# Side-chain changes in a minibinder against fructose-bisphosphatase

The starting design is a 94-residue minibinder that lays two helices against a fructose-bisphosphatase from Opisthokonta. All structures and binding changes described here are computed, not measured.

Target sequence: MPETKFDEIAVGRGTDLVTLTRWVLAQQQYVPEATGDLTLLLTSIQFGCKFVASKVKQAGLVNLLGLTGTANVQGEDVKKLDLLANDIFRNALISSGKACVLVSEEDENAMVIQDHNQRGKYIVTFDPLDGSSNIDCGVSIGTIFGIFKVADHENPTEKDLLRNGRELIAAGYCMYGSYCEMILSVGNGVNGFTLDPAIGEFIMTHPDTTLL

Starting design: DDDDEKSAWLKKIVAPIKSHMKKFIKKAKTKGFKSYIIVIIILFVLFAILAELKGADDDNDEVIDAVAKFLKNDDDFDDNFDELIKLFEKVLDS

Computed backbone of the complex, before any changes:
């Protein structure tokens, strides 16, 4: 991916590029009780997205999205990639220390994090590689995620997602195409970021101008 | 200018998200609770996109209130979910 794309897209920003992590951290500075936990959680999600993006690219799926191939071989490779993507996100979220429950579309049951040293205050729901079953048809694939804040994280259950005291505080979608692009909303508008593979950061390329 | 460029970009990404939403709505009605949560996440993202494209208006506030009501009330869960999806599809098609 040529680096000149980002120079053209971010021309109005000069050399002061805004990464996703920097943007989230800046938003948290205006929240008196913020501890940086959401920033760290989103750093782990970004890592998961970067890791999955590299595996999608290594598998040639970006190059094959417009091509028809042998369905049986592609079907087996896609299923392995779904499982790998699920493992990537579970491990990144557990090690973040910021989640208490993980709900993956690829898992039958929610995972309640038992180790108190790794347990945090958020429920993270995700589909680690959505659209993978339609790769042969040229449909976009990506990761869908949502972050819920819970009132009582000491005894979380998966039904706590639908009970009082929970709120969806952030959600995003990361598309794995010619560019790895992520949108993130924290309730007021959306911000768009593009992964710069040379520096390994999601760079804000489509800011939410309503937050000026 | 920058606002027109962002609007074009947002319109470009709405289509694949809508396609995934339709898949998850069908799955949610047969797979149960977990799939409803994923649909809620997709709706939250699409809703934020619509708020950006159309500005703050009363239709967007109605969807916000319906999502909040759905998350706080699990009486008649399936009926409340169907009503929420119908409202959101109406907003998406307008």
């Amino acid at each position: 991916m040529p680096e000149t794309k980002f120079d053209e897209i971010a021309v109005g920003r000069g050399t002061d590029l805004v990464t996703l992590t920097r943007w989230v951290l800046a938003q948290q500075q205006y929240v008196p009780e913020a501890t940086g936990d959401l920033t760290l959680l989103l750093t782990s999600i970004q890592f998961g997205c970067k890791f999955v993006a590299s595996k999608v690219k290594q598998a040639g799926l970006v190059n094959l999205l417009g091509l028809t191939g042998t369905a049986n071989v592609q079907g087996e490779d896609v299923k392995k990639l779904d499982l790998l993507a699920n493992d990537i996100f579970r491990n990144a979220l557990i090690s973040s220390g910021k989640a208490c429950v993980l709900v993956s579309e690829e898992d039958e049951n929610a995972m309640v994090i038992q180790d108190h040293n790794q347990r945090g205050k958020y429920i993270v729901t995700f589909d680690p590689l959505d659209g993978s079953s339609n790769i042969d048809c040229g449909v976009s694939i990506g990761t869908i995620f949502g972050i819920f804040k819970v009132a009582d994280h000491e005894n979380p259950t998966e039904k706590d997602l639908l009970r009082n005291g929970r709120e969806l505080i952030a959600a995003g979608y990361c598309m794995y195409g010619s560019y790895c692009e992520m949108i993130l909303s924290v309730g007021n508008g959306v911000n768009g970021f593009t992964l710069d593979p040379a520096i390994g950061e999601f760079i804000m390329t489509h800011p939410d101008t309503t937050l000026l | 200018d920058d606002d027109d460029e962002k609007s074009a970009w947002l319109k470009k990404i709405v289509a694949p998200i809508k396609s995934h939403m339709k898949k998850f709505i069908k799955k949610a009605k047969t797979k149960g609770f977990k799939s409803y949560i994923i649909v809620i996440i997709i709706l939250f993202v699409l809703f934020a996109i619509l708020a950006e494209l159309k500005g703050a208006d009363d239709d967007n506030d109605e969807v916000i209130d319906a999502v909040a009501k759905f998350l706080k009330n699990d009486d008649d869960f399936d009926d409340n979910f169907d009503e929420l999806i119908k409202l959101f599809e109406k907003v998406l098609d307008s």

On helix 1, binder Trp9, Ile13 and Ile17 cover a patch around target Tyr173, Met175 and Ile183, while binder Lys23 and Lys27 form salt bridges with target Asp130 and Glu105. Helix 2 presses Ile37, Ile41, Phe44 and Val45 against the target's strands, and its Glu52 lies near target Asp208.

## Nonpolar contacts of the two helices

The W9H/F33I variant is predicted to bind far more weakly than the starting design, its parent. In the parent, binder Trp9 hydrogen-bonds to target Glu181 and rests against Ile183, Gly192 and His206, while Phe33 on helix 2 meets target Leu162. The variant cannot be placed reliably, so its contacts are unknown. Smaller side chains may leave these surfaces poorly covered, but the substitutions cannot be judged separately.

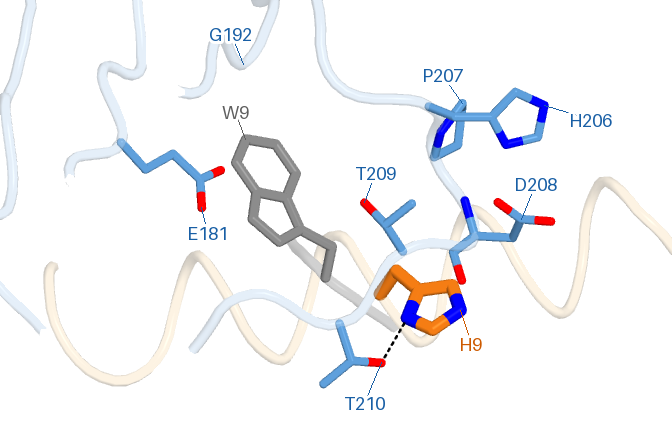
W9H near target Glu181, Gly192 and His206, with the old side chain gray, the new one orange and target residues blue. Each close-up shows one of several predicted models, with close polar atoms joined by dashes; the text goes by what most predictions agree on, which may be fewer bonds.

I17F, on helix 1, is computed to be unfavorable. Binder Ile17 lies against target Tyr173, whereas phenylalanine finds no lasting partner. The rigid ring probably fits this space less well than the branched aliphatic chain, although both are hydrophobic.

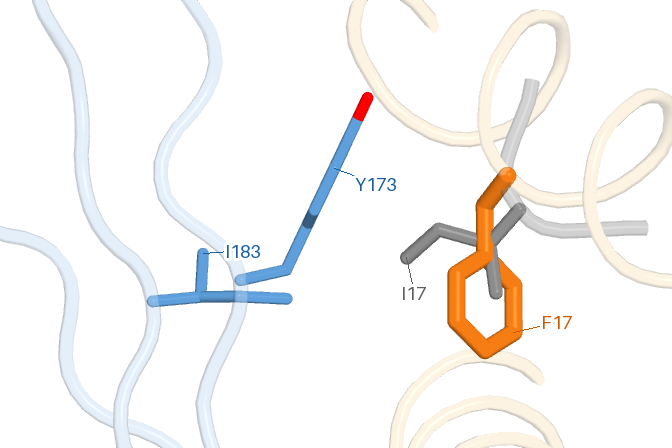
I17F with target Tyr173 and Ile183.

## Helix 2 beside the target's loops

Predicted binding is stronger with A51K, and this variant becomes the parent. Neither alanine nor lysine at this helix 2 position touches the target consistently, so direct contacts do not explain the gain.

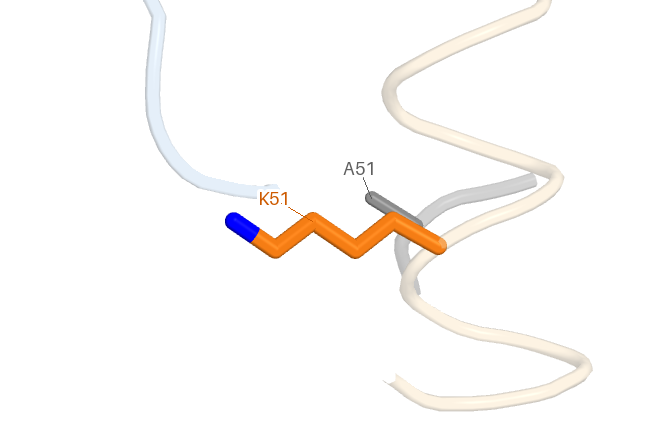
A51K, with no target residue close enough to be drawn.

Adding A48G is computed to be favorable, and it too is carried forward. Binder Ala48 only grazes target Ser185, Gly189 and Val190, and glycine does much the same while also brushing Asn188. Elsewhere, binder Phe44 reaches target Val186, binder Val45 reaches target Ile183, and binder Glu5 hydrogen-bonds to target His206, though binder Lys6 loses its packing with target Pro207. Removing the methyl group may let helix 2 settle closer, outweighing glycine's usual cost in a helix.

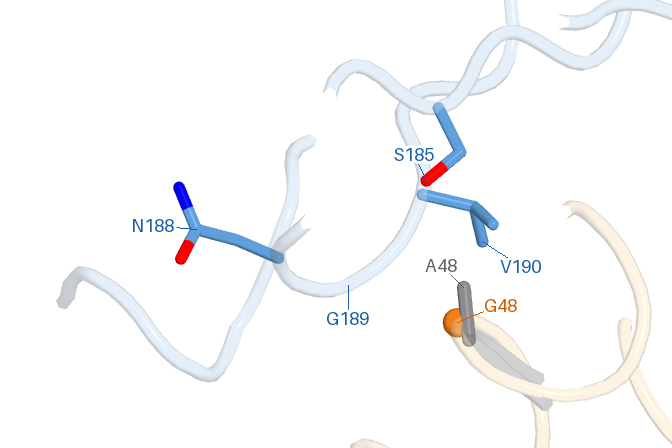
A48G with target Ser185, Asn188, Gly189 and Val190.

The E52G variant is predicted to bind more weakly than the A48G/A51K parent. There, binder Glu52 lies against target Gly189, Asp208 and Thr209 and hydrogen-bonds to Thr209 and the Val190 backbone. Glycine makes only glancing contact with target Asp208 and Thr210. The lost interactions seem to matter more than relief from the like charge of target Asp208.

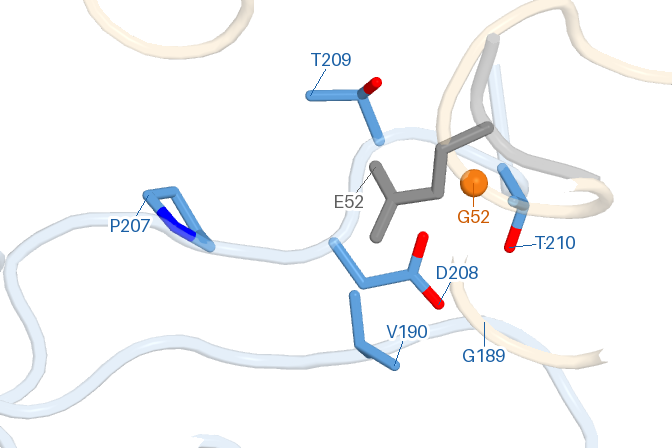
E52G with target Val190, Asp208, Thr209 and Thr210.

## Along the target's strands and their edges

P16L, on helix 1, weakens predicted binding. Binder Pro16 scarcely reaches target Ser140, while leucine nestles against Val139, Tyr173 and Met175. However, binder Ile17 loses target Tyr173, binder Ile38 loses target Glu105, and binder Lys6 gives up its hydrogen bond to the target's Val190 backbone. The new local packing may come at the expense of the wider fit.

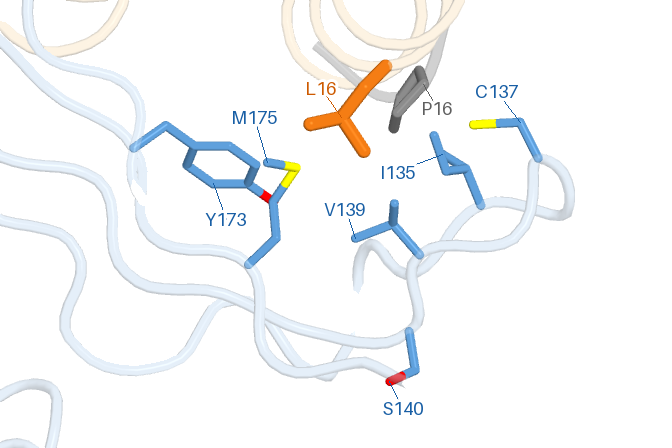
P16L with target Val139, Ser140, Tyr173 and Met175.

Together, K23R/I37Y are computed to be unfavorable. Binder Arg23 keeps the salt bridge to target Asp130. On helix 2, Tyr37 retains target Thr125 and Leu161, exchanges Phe148 for Val103 and Leu162, and hydrogen-bonds to the Glu158 backbone. Contacts of binder Ile38 and Ile41 also change, suggesting that the ring disturbs a close fit, although neither substitution is tested alone.

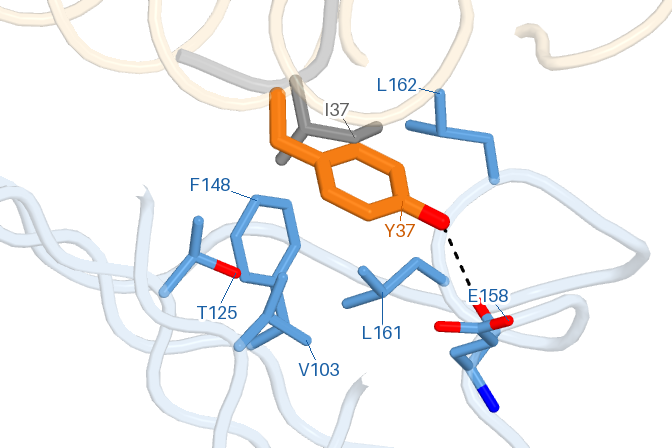
I37Y with target Val103, Thr125, Phe148, Glu158, Leu161 and Leu162.

The A8R/H20S variant is predicted to bind more tightly, and both helix 1 substitutions join the parent. Binder position 8 has no persistent target contact before or after. Binder His20 hydrogen-bonds to target Asp130 and Tyr173 and also touches Ile144, whereas serine keeps only the bond to Asp130. A small polar group may sit more comfortably here, or arginine may complement the target's net negative charge. The contacts alone do not account for the gain or show which substitution produces it.

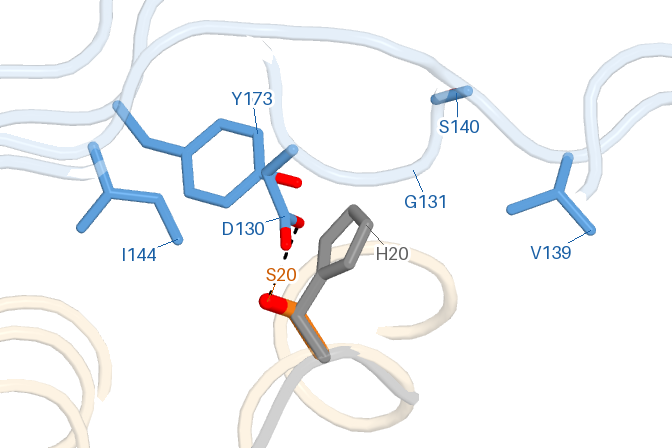
H20S with target Asp130, Ile144 and Tyr173.

With K12R/I49L, predicted binding is weaker than for this new parent. Arg12 on helix 1 forms a salt bridge to target Glu181 that lysine lacks. On helix 2, Leu49 keeps target Val190 but loses isoleucine's contact with Ile183, from which binder Trp9 also separates. Poorer coverage of this hydrophobic residue may outweigh the added charge pair, though either substitution could be responsible.

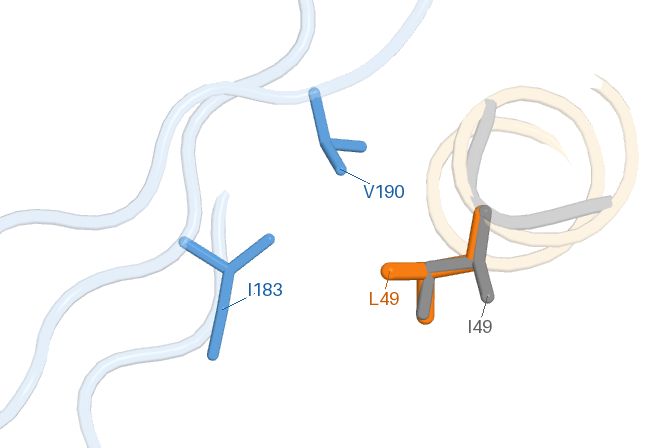
I49L with target Ile183 and Val190.

## Lysines of helix 1

K6N leaves predicted binding essentially unchanged, and the parent is retained. Binder Lys6 hydrogen-bonds to the target backbone at Val190, His206 and Pro207. The shorter asparagine keeps the Pro207 bond and still leans on target His206, so lysine's charge and full reach appear dispensable.

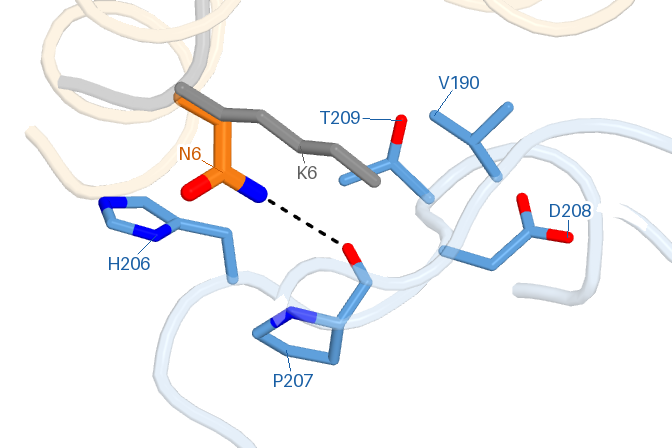
K6N with target Val190, His206 and Pro207.

The K27H variant is predicted to bind more weakly. Binder Lys27 forms a salt bridge with target Glu105, while histidine holds no regular contact with the target. Being shorter and mostly uncharged at neutral pH, histidine is probably a poor partner for this carboxylate.

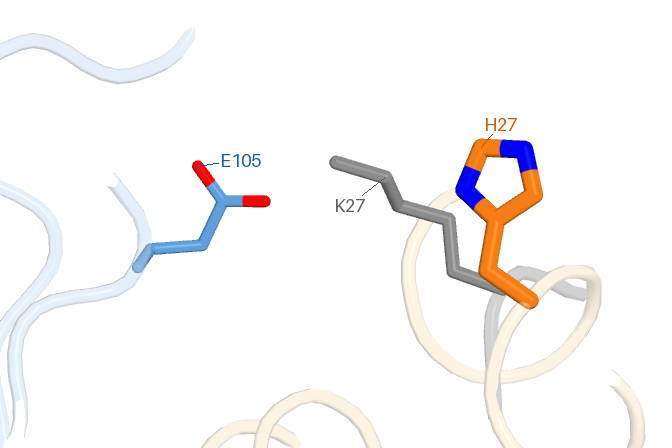
K27H with target Glu105.

## The length of helix 2 and its surroundings

I42L/L46V is computed to be about neutral and is not kept. Leucine at binder position 42 meets target Ile144 just as isoleucine does, and binder position 46 stays out of steady contact with either side chain. Helix 1 gains some packing, including Ile13 against target Tyr173, without evident benefit. These conservative hydrophobic exchanges appear tolerated.

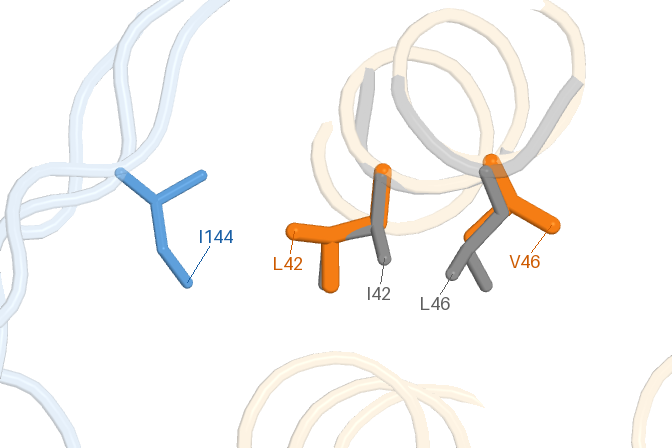
I42L/L46V with target Ile144.

Predicted binding barely moves with F33H/D75S, so the parent stands. Binder Phe33 rests against target Glu158, Leu161 and Leu162, and histidine gives up those contacts. Position 75, in a binder loop, engages the target in neither form. Phe33 therefore seems to contribute little, which points, without proof, to the Trp9 substitution as the main problem in W9H/F33I.

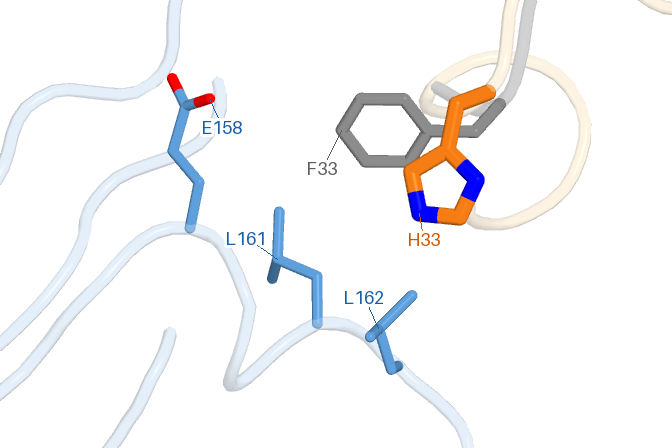
F33H with target Glu158, Leu161 and Leu162.

The E52Q variant is predicted to bind about as tightly as the parent and is not carried forward. Glutamine removes the like charge beside target Asp208 and keeps the hydrogen bond to the Val190 backbone. It trades the bonds to target Thr209 for one to the Pro207 backbone and packs less widely. Taken with E52G, this suggests that a long, hydrogen-bonding side chain matters more here than charge.

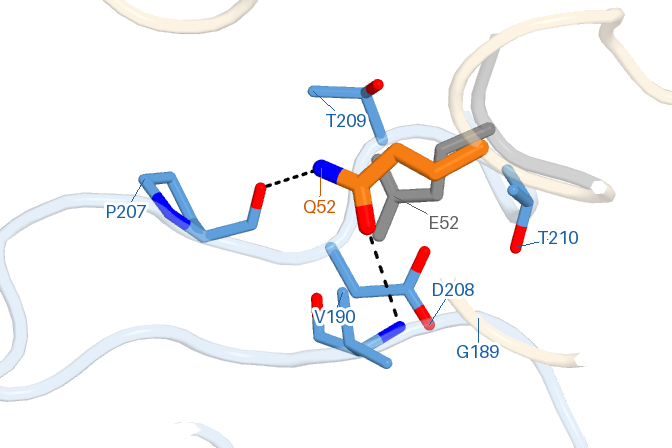
E52Q with target Val190, Pro207, Asp208 and Thr209.

P16H/E52G is computed to be strongly unfavorable. Where binder Pro16 touches only target Ser140, histidine also reaches Ile141, Tyr173 and Met175, hydrogen-bonding to Tyr173 and the Ser140 backbone. Binder Gly52 again forfeits glutamate's hydrogen bonds, and binder Lys6 loses its bonds to target Val190 and Pro207. E52G alone is unfavorable in an earlier parent, and bulk at position 16 may add to the cost, as P16L suggests.

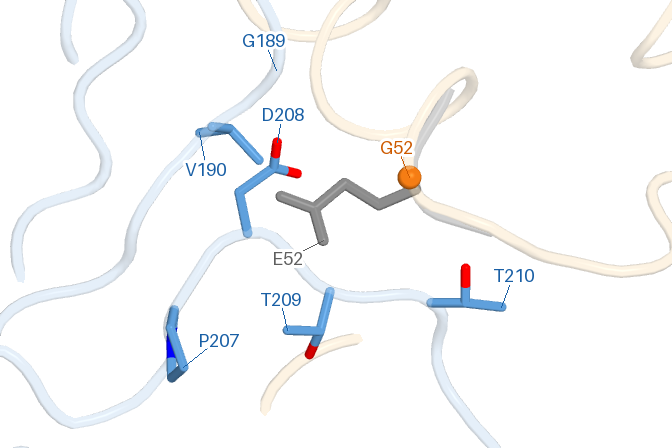
E52G with target Gly189, Val190, Asp208 and Thr209.

Predicted binding is much weaker for V45E/I49V. In the parent, binder Val45 fits against target Ala171, Gly172 and Ile183, and binder Ile49 covers target Ile183 and Val190. In the variant the binder shifts: its Glu45 lies by target Leu168 and Ala171 and hydrogen-bonds to Ser185, while its Val49 has no stable partner. Burying a carboxylate in a nonpolar site is probably costly, and the shorter side chain at position 49 may contribute.

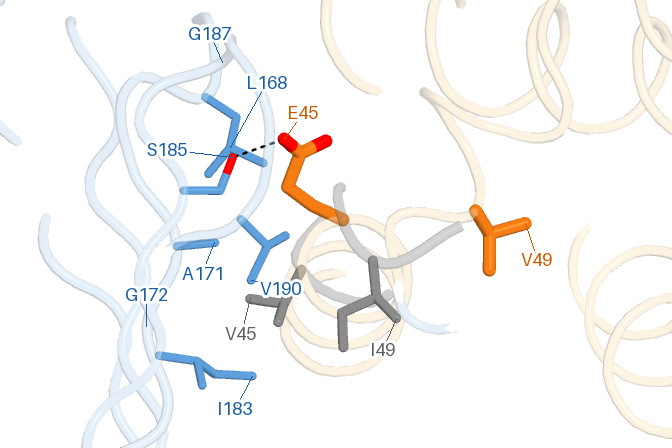
V45E/I49V with target Leu168, Ala171, Gly172, Ile183, Ser185 and Val190.

The V45A variant is predicted to bind far more weakly. Alanine loses valine's contacts with target Ala171, Gly172 and Ile183 and merely skims Leu168. The binder again changes position, with its Lys6 losing the bond to target Val190. Since this single substitution adds no charge, valine's nonpolar bulk appears necessary to seat helix 2.

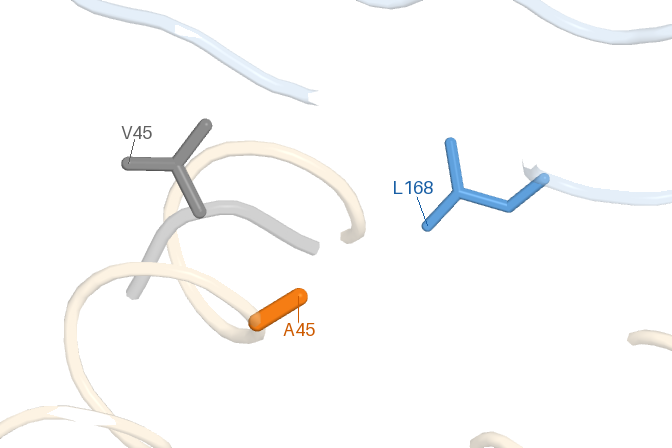
V45A with target Leu168, the old binder laid onto the new pose.

## The interface as a whole

The best design is A8R/H20S/A48G/A51K. It is predicted to bind far more tightly than the starting design, and its interface is modelled with confidence.

Final design: DDDDEKSRWLKKIVAPIKSSMKKFIKKAKTKGFKSYIIVIIILFVLFGILKELKGADDDNDEVIDAVAKFLKNDDDFDDNFDELIKLFEKVLDS

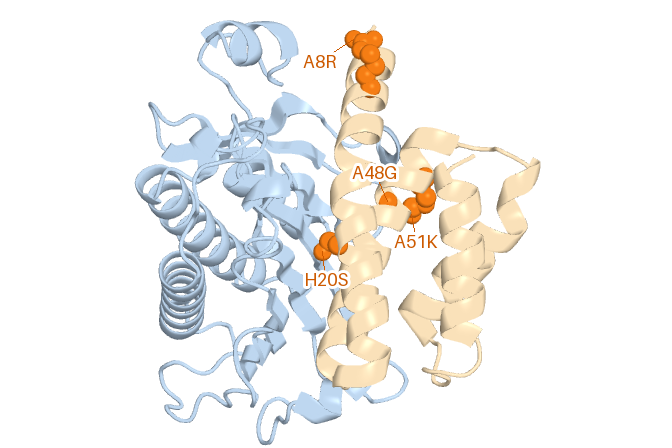
The final complex, with the target pale blue, the binder pale orange and side chains that differ from the start as orange spheres.

The predictions favor a closely fitted hydrophobic face against the target's strands. Binder Val45 has the clearest support, and isoleucine is preferred to phenylalanine at position 17. Paired substitutions suggest keeping binder Trp9, Ile37 and Ile49, while Ile13, Ile41 and Phe44 share this face but are untested. Around it, the predictions favor binder Lys27 opposite target Glu105, glutamate or glutamine at binder position 52, and glycine at 48. Binder Lys51, which meets target Gly187 and Asn188 in the final model, is also favored, as are Arg8 and Ser20 as a pair. Binder positions 6, 33, 42 and 46 appear more forgiving.

The predictions disfavor shrinking binder Val45, removing the side chain at 52 and breaking the Lys27 salt bridge. They probably also disfavor charge at 45 and larger side chains at 16 or 37, where new local contacts come with losses elsewhere in the interface.